Binder swaps at a mixed aromatic and charged site on a Nostocales tetratricopeptide repeat protein

The site on this tetratricopeptide repeat protein from Nostocales posed a problem of mixed chemistry. Its helices displayed methionine, phenylalanine and tryptophan among histidines and charged side chains, so a binder had to cover greasy surface without leaving buried polar groups unpaired.

Target sequence: MRRIGCYEEALFSYEKAIKIKIDYSMAWFGCGHALRDLKRYHEAIYCYDKCLELQPDFHWVWYTKARYHTLEGNIDLALESLNEAIELIADRYTELAKTEPIFDALREDIRFQKLIPN

Starting minibinder, 73 residues: DEELKELMELVQDVVYRYDNTIDNENATEKAYKKTIKAIEKVIEKAPEDSAIEAFLKMILKALKKALKEFLNQ

Predicted starting complex, target first:
Amino acid sequence: MRRIGCYEEALFSYEKAIKIKIDYSMAWFGCGHALRDLKRYHEAIYCYDKCLELQPDFHWVWYTKARYHTLEGNIDLALESLNEAIELIADRYTELAKTEPIFDALREDIRFQKLIPN
Amino acid sequence: DEELKELMELVQDVVYRYDNTIDNENATEKAYKKTIKAIEKVIEKAPEDSAIEAFLKMILKALKKALKEFLNQ
């Protein structure tokens, strides 16, 4: 009996489960994007939340949530979501947020100004 | 897995391009075509019959339809 063989099988099984989990998150993301394209933003956010439960490092979903929370007037959630995107890739999302018209509603909020300095 | 991590970054990059093209009133024909080509390149890397592949094909189809409408203006 080889204990190393049992560990290798376990590692392979975990790697396979991780791939399935990531692909499952893409199914939720796809649902969210379809709903967003239909302008059903509240339902899209539900799907994005399910996507992020499976793959929390999906930085574009965090930024997308921030945009739609802003459109719905959910300022605290918008700022929380934007912060998550910035923590993942600061340079990209601070630049995107500077010119995003949806975020014009946030620009006088001190929390937004701290996230997006000049 | 490094290959899967790289694929997911490529997916997020083309989704970013897609969102900024499909929602942009000022998008050029060149922007549409570059984004279509970028999505097609990532589809080649997607596992067959995966949710990743299905999603990429969905946005590719939507973008090609939008380009056709853009060209008919």

All structures and binding effects described here were inferred by computation, and none was measured.

In the starting model, binder helix 1 ran from target Lys19 and Ile22, past Phe58, His59 and Trp60, to His33 and Arg36. Binder helix 3 lay against target Asp23, Met26 and Phe29. Each candidate carried one or more swaps in the binder and was compared with the parent, the best design at that point.

1. The candidate p.Met8Gln/p.Asp19Gln/p.Ile52Leu ranked far lower than the parent. Binder Met8 had rested on target Ile22, Met26 and Phe58, while binder Asp19 had paired with target Arg36 and hydrogen-bonded to His33 and Trp60. The candidate could not be placed reliably. Lost hydrophobic cover and lost charge were both plausible causes, but the swaps could not be separated.

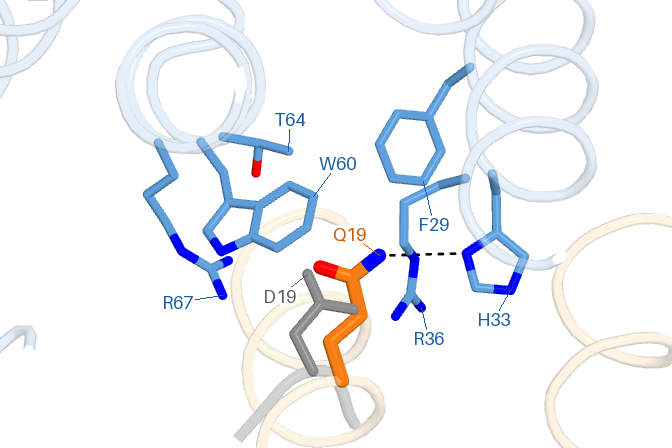
The p.Asp19Gln swap, old side chain in gray and new in orange, with target His33, Arg36 and Trp60 in blue. Only one of the repeated predictions is pictured each time, with dashes for its possible hydrogen bonds; the description keeps to bonds found in a majority of the models.

2. With p.Ala51Lys, predicted affinity was essentially unchanged, and the parent stayed. The lysine kept the backbone hydrogen bond to target Asp23 and traded contact with target Met26 for Tyr24. There seemed to be room for a long side chain, but its positive charge formed no salt bridge with the nearby aspartate.

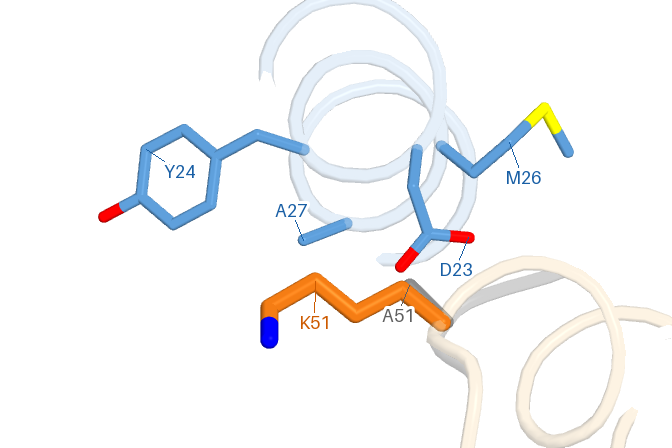
The p.Ala51Lys swap beside target Asp23, Tyr24, Met26 and Ala27.

3. The calculation strongly disfavored p.Tyr18Ile. Binder Tyr18 had lain against target His33 and hydrogen-bonded to Asp37, and without it no dependable binding geometry emerged. Isoleucine offered neither a flat ring nor a hydroxyl, suggesting that hydrophobicity alone was insufficient here.

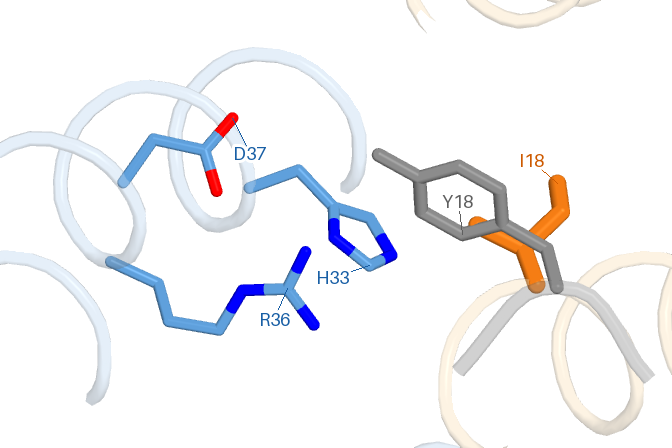
The p.Tyr18Ile swap with target His33, Arg36 and Asp37.

4. The pair p.Gln12His/p.Tyr16Gln scored below the parent. Binder His12 still met target Phe58 and hydrogen-bonded to His59, but lacked glutamine's bonds to the backbone of target His59 and Trp60. Binder Gln16 kept contact with target Trp60 and lost Leu96. The rigid imidazole may have been poorly placed to reach the backbone, though neither swap was tested alone.

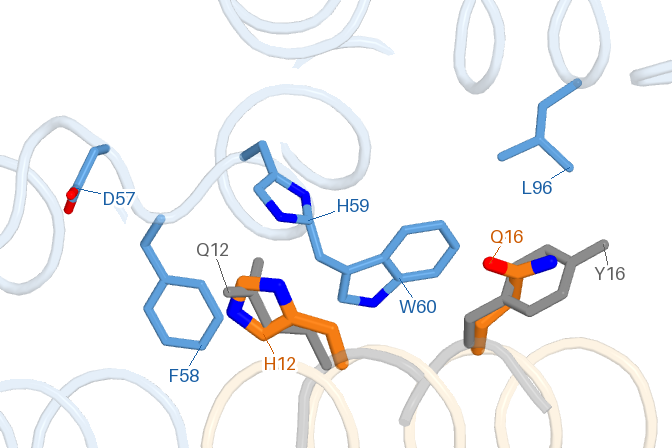
The p.Gln12His/p.Tyr16Gln swaps near target Phe58, His59, Trp60 and Leu96.

5. By the model, p.Ser50Asp/p.Ile52Leu/p.Phe55His was much less likely to bind. Binder Phe55 had covered target Met26, Phe29, Gly30 and His33, a largely nonpolar patch that histidine would probably suit less well. The new aspartate might also have repelled target Asp23, which binder Ser50 had grazed. The candidate's placement was too uncertain to check either idea.

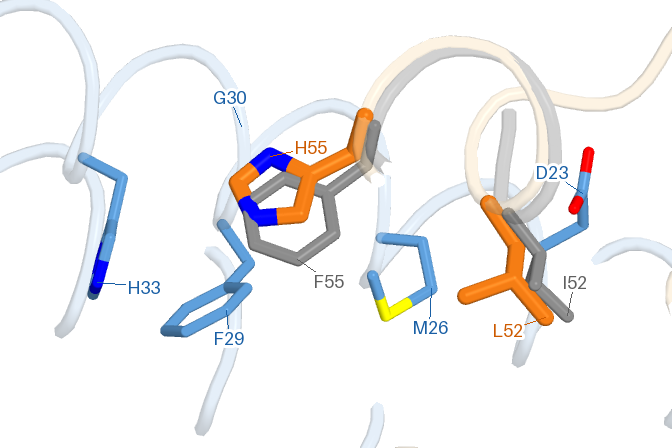
The p.Ile52Leu/p.Phe55His swaps, laid onto the parent's pose, with target Asp23, Met26, Phe29, Gly30 and His33.

6. Predicted affinity was lower for p.Leu4Gly/p.Tyr18Asn. Glycine removed the side chain that had leaned on target Lys19 and Ile22, and it tends to loosen helices. Asparagine removed the ring that had met target His33. No trustworthy complex resulted, so contacts could not explain why the penalty was milder than for p.Tyr18Ile alone.

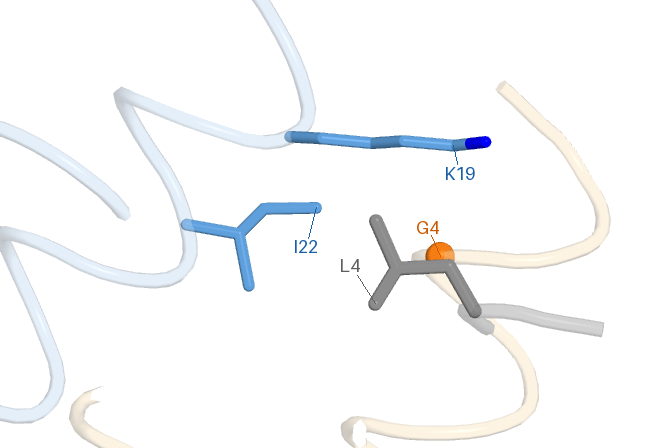
The p.Leu4Gly swap next to target Lys19 and Ile22.

7. The combination p.Glu9Thr/p.Val15Ala/p.Ile52Lys scored far below the parent. Binder Glu9 had hydrogen-bonded to target His59, binder Val15 had touched target Phe29 and Trp60, and binder Ile52 had sat on target Met26. Putting a charge against that methionine was one possible cost, but with several changes and an unresolved binding mode, the cause remained open.

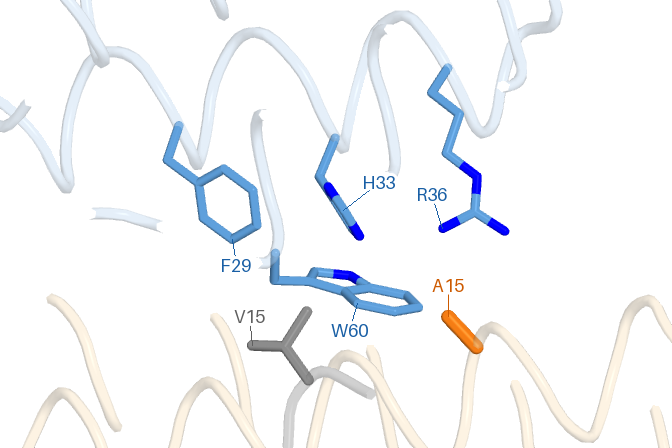
The p.Val15Ala swap, superimposed on the parent's pose, with target Phe29, His33, Arg36 and Trp60.

8. On its own, p.Tyr18Lys ranked far lower. Lysine could in principle have paired with target Asp37, yet the model found no convincing arrangement. As with isoleucine, loss of the ring against target His33 was a likely reason, perhaps compounded by repulsion from target Arg36.

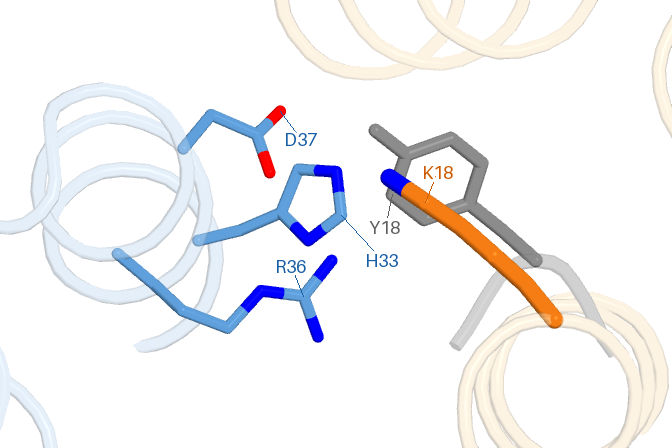
The p.Tyr18Lys swap beside target His33, Arg36 and Asp37.

9. For p.Gln12Phe/p.Tyr16Val/p.Asp19Ala, predicted affinity was far lower. These swaps removed the polar groups that had bonded to target His59, Trp60, His33 and Arg36, along with the ring that had covered target Trp60 and Leu96. The complex was poorly defined, but the result suggested that nonpolar side chains could not stand in for that network.

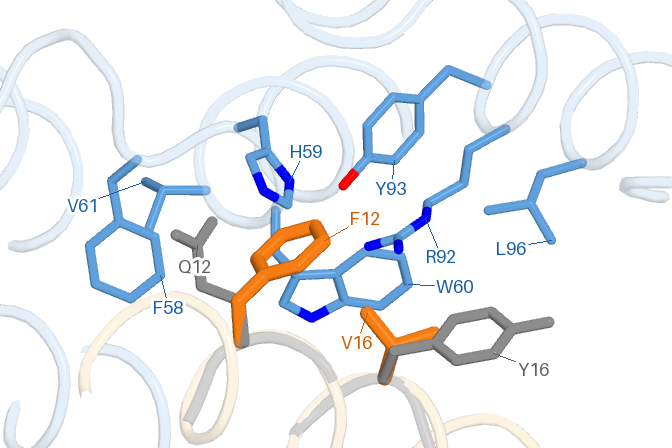
The p.Gln12Phe/p.Tyr16Val swaps, overlaid on the parent's pose, near target Phe58, His59, Trp60 and Leu96.

10. The candidate p.Met8Leu/p.Asp23Glu/p.Ile52Leu was disfavored by the calculation. Binder Leu8 retained target Ile22 but lost Met26 and Phe58. The salt bridge from binder position 23 moved from target Arg36 to Arg67, while binder Leu52 reproduced isoleucine's contacts. Shorter reach at binder position 8 was a reasonable explanation, although it was not isolated.

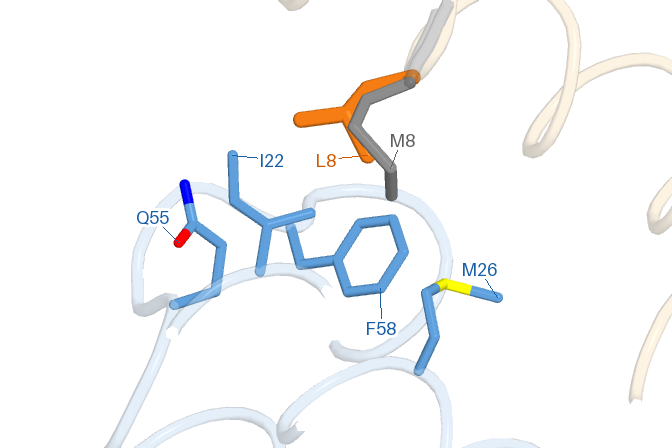
The p.Met8Leu swap among target Ile22, Met26, Gln55 and Phe58.

11. The model judged p.Asp19Asn/p.Ser50Gln less likely to bind. Asparagine preserved the shape of binder Asp19 but lacked the charge that had paired with target Arg36, whereas binder Ser50 had only brushed the target. This pointed toward the lost charge, although there was no reliable structure to support it.

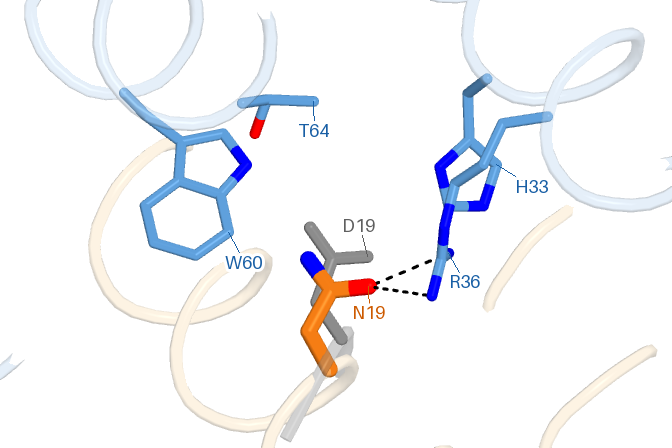
The p.Asp19Asn swap with target His33, Arg36, Trp60 and Thr64.

12. The swaps p.Tyr18Glu/p.Ile22Val together scored far below the parent. Binder Ile22 had made only glancing contact with target Arg36. Glutamate removed the ring from target His33 and probably brought negative charge near Asp37. As with the other replacements of binder Tyr18, the binding geometry became uncertain, consistent with a need for the aromatic side chain.

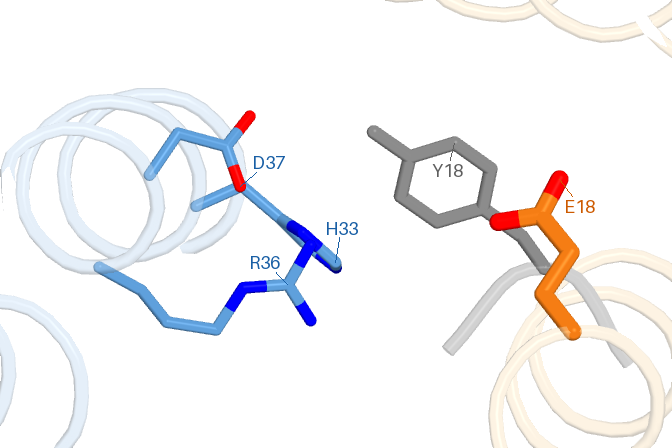
The p.Tyr18Glu swap near target His33, Arg36 and Asp37.

13. With p.Ala51Asn, predicted affinity was higher, and this candidate became the parent. Binder Asn51 kept alanine's backbone hydrogen bond and its packing against target Asp23, Met26 and Ala27. It added hydrogen bonds to both the side chain and the backbone of target Asp23, which probably accounted for the gain.

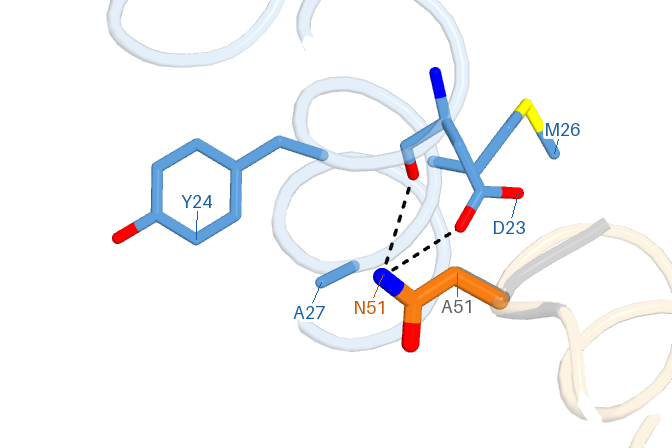
The p.Ala51Asn swap with target Asp23, Tyr24, Met26 and Ala27.

14. The pair p.Val15Ala/p.Tyr16Gln ranked higher and was carried forward. Binder Ala15 kept target Phe29 but gave up His33 and Trp60. Binder Gln16 stayed on target Trp60 and exchanged packing on Leu96 for a hydrogen bond to Arg92, while binder Asp23 lost its salt bridge to target Arg36. The new bond or reduced crowding may have outweighed the losses. Both swaps had appeared in disfavored candidates, a reminder that a combination's result need not apply to each member.

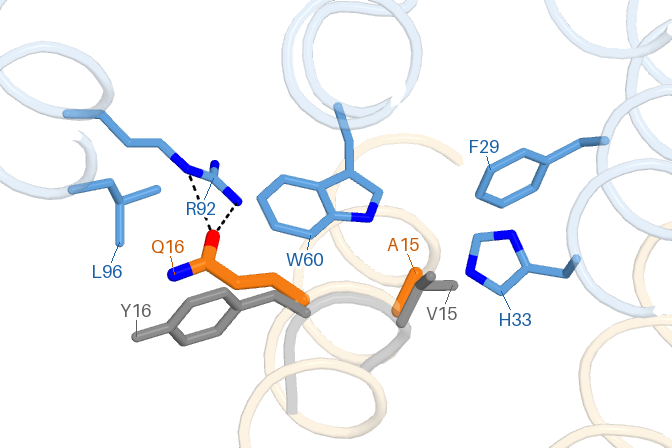
The p.Val15Ala/p.Tyr16Gln swaps beside target Phe29, His33, Trp60, Arg92 and Leu96.

15. The candidate p.Asn51Gln/p.Phe70Met scored about level with the parent and was not adopted. The longer amide lost asparagine's extra hydrogen bonds to target Asp23, and binder position 70 made no lasting target contact either way. Binder Asp23 regained its salt bridge to target Arg36, which may have offset the loss.

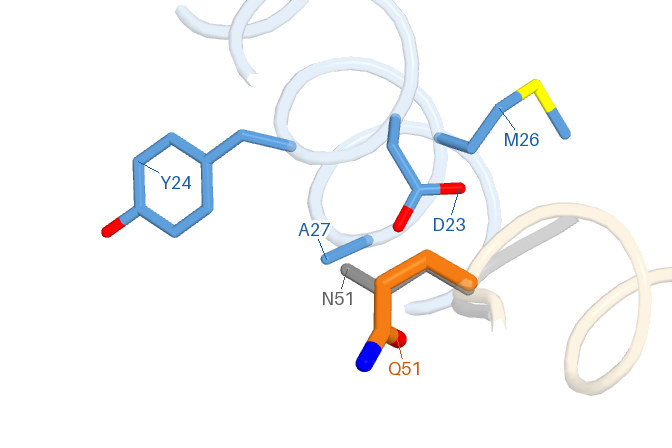
The p.Asn51Gln swap near target Asp23, Tyr24, Met26 and Ala27.

16. The calculation favored p.Gln12Asn/p.Ala62Gly/p.Leu63Ala, which became the parent. Binder Asn12 still nestled against target Phe58, His59 and Trp60 and bonded to the His59 side chain and Trp60 backbone. The bond to the target His59 backbone disappeared, as did binder Glu9's packing on that histidine. Binder positions 62 and 63 had no persistent target contact before or after, so the contacts did not explain the gain.

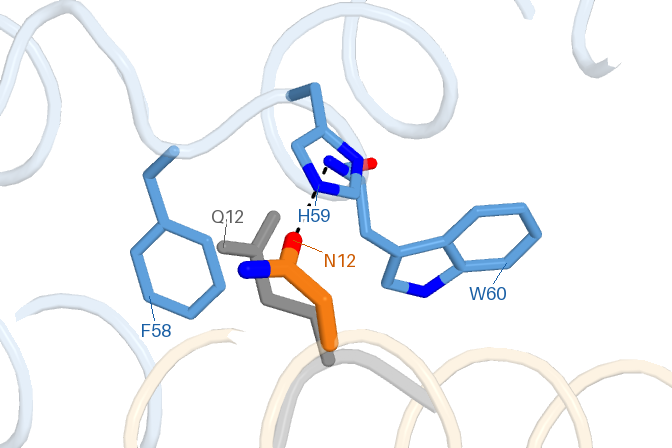
The p.Gln12Asn swap with target Phe58, His59 and Trp60.

17. For p.Val11Ala/p.Gln16Arg/p.Asn20Glu, predicted affinity was far lower. Binder Ala11 scarcely reached target Met26, binder Arg16 lost glutamine's bond to target Arg92, and binder position 20 remained peripheral. Binder Asn12 also lost its bond to target His59, and binder Asp13 its salt bridge to target Arg92. Repulsion between the arginines and thinner hydrophobic cover could both have contributed.

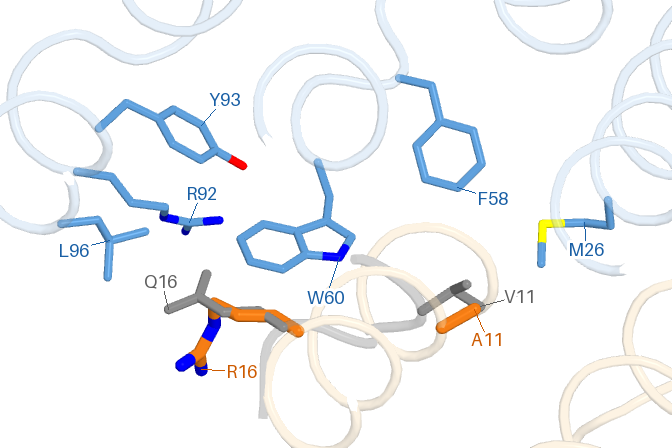
The p.Val11Ala/p.Gln16Arg swaps among target Met26, Phe58, Trp60 and Arg92.

18. The swap p.Glu25Pro left the ranking much the same, and the parent was retained. Neither residue at this binder loop position engaged the target consistently, and the loop apparently tolerated proline's restricted backbone.

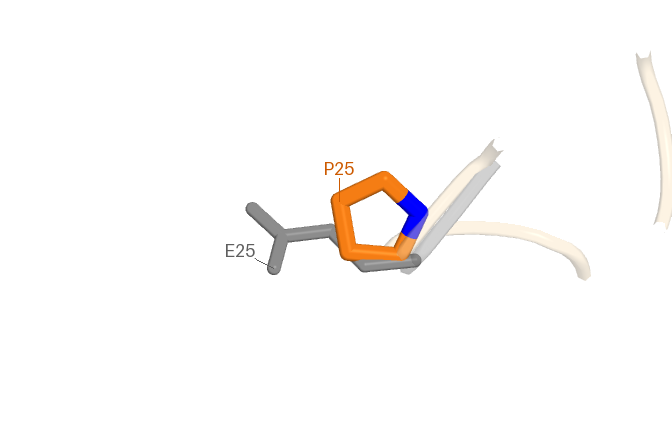
The p.Glu25Pro swap, with no target residue close enough to be drawn.

19. By the model, p.Met8Val was less likely to bind than the parent. Binder Met8 had spanned target Ile22 and Phe58, whereas valine only skimmed target Ile22 and Gln55. Together with the leucine candidate, this suggested that a shorter, branched side chain could not bridge the patch.

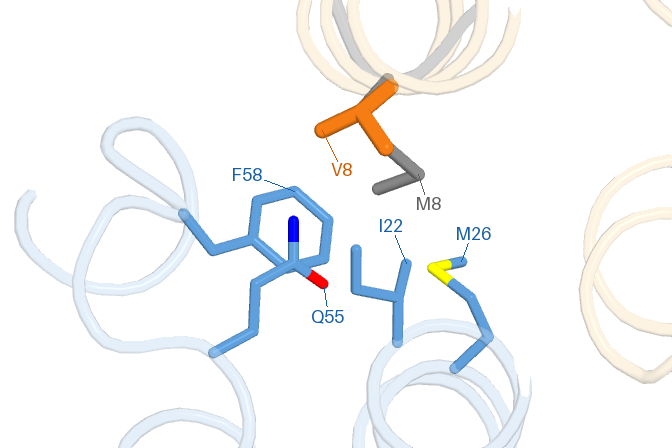
The p.Met8Val swap beside target Ile22, Met26, Gln55 and Phe58.

The best design was candidate 16, which carried p.Gln12Asn/p.Val15Ala/p.Tyr16Gln/p.Ala51Asn/p.Ala62Gly/p.Leu63Ala relative to the start. It ranked far higher than the starting design, and its interface was predicted with confidence.

Final sequence: DEELKELMELVNDVAQRYDNTIDNENATEKAYKKTIKAIEKVIEKAPEDSNIEAFLKMILKGAKKALKEFLNQ

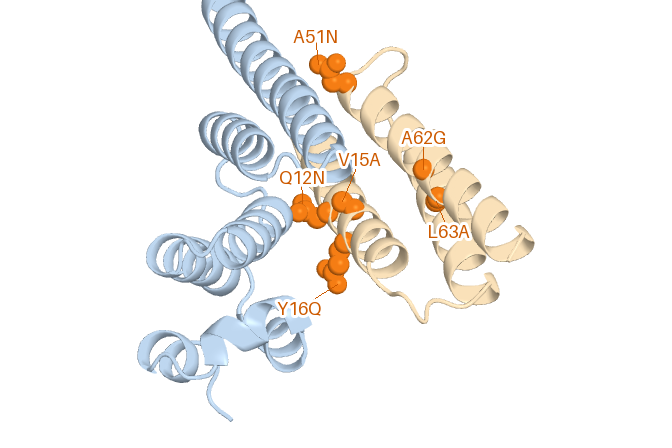
The whole final complex, with the target in pale blue, the binder in pale orange and side chains that differ from the start as orange spheres.

The predictions favored a binder that covered target Ile22, Met26, Phe29 and Phe58 with nonpolar side chains, including a long, flexible methionine at binder position 8. Binder Leu4, Val11, Ile52 and Phe55 completed that cover, though they were changed only in combinations, and alanine sufficed at position 15. The clearest preference was for binder Tyr18 against target His33. Its hydrogen bond to target Asp37 was absent from the final model, which suggested that the ring mattered most.

Among polar positions, the predictions favored aspartate at binder position 19 for target His33, Arg36 and Trp60, and asparagine at binder position 51 for target Asp23, the only gain traced to a single swap. The best design also placed an amide at binder position 12 against target His59 and Trp60, and met target Arg92 with binder Gln16 and Asp13. The calculation disfavored candidates that replaced binder Tyr18, shortened Met8 or neutralized Asp19. On the less direct evidence of larger combinations, it also argued against positive charge facing target Arg92 and polar replacements for binder Ile52 or Phe55.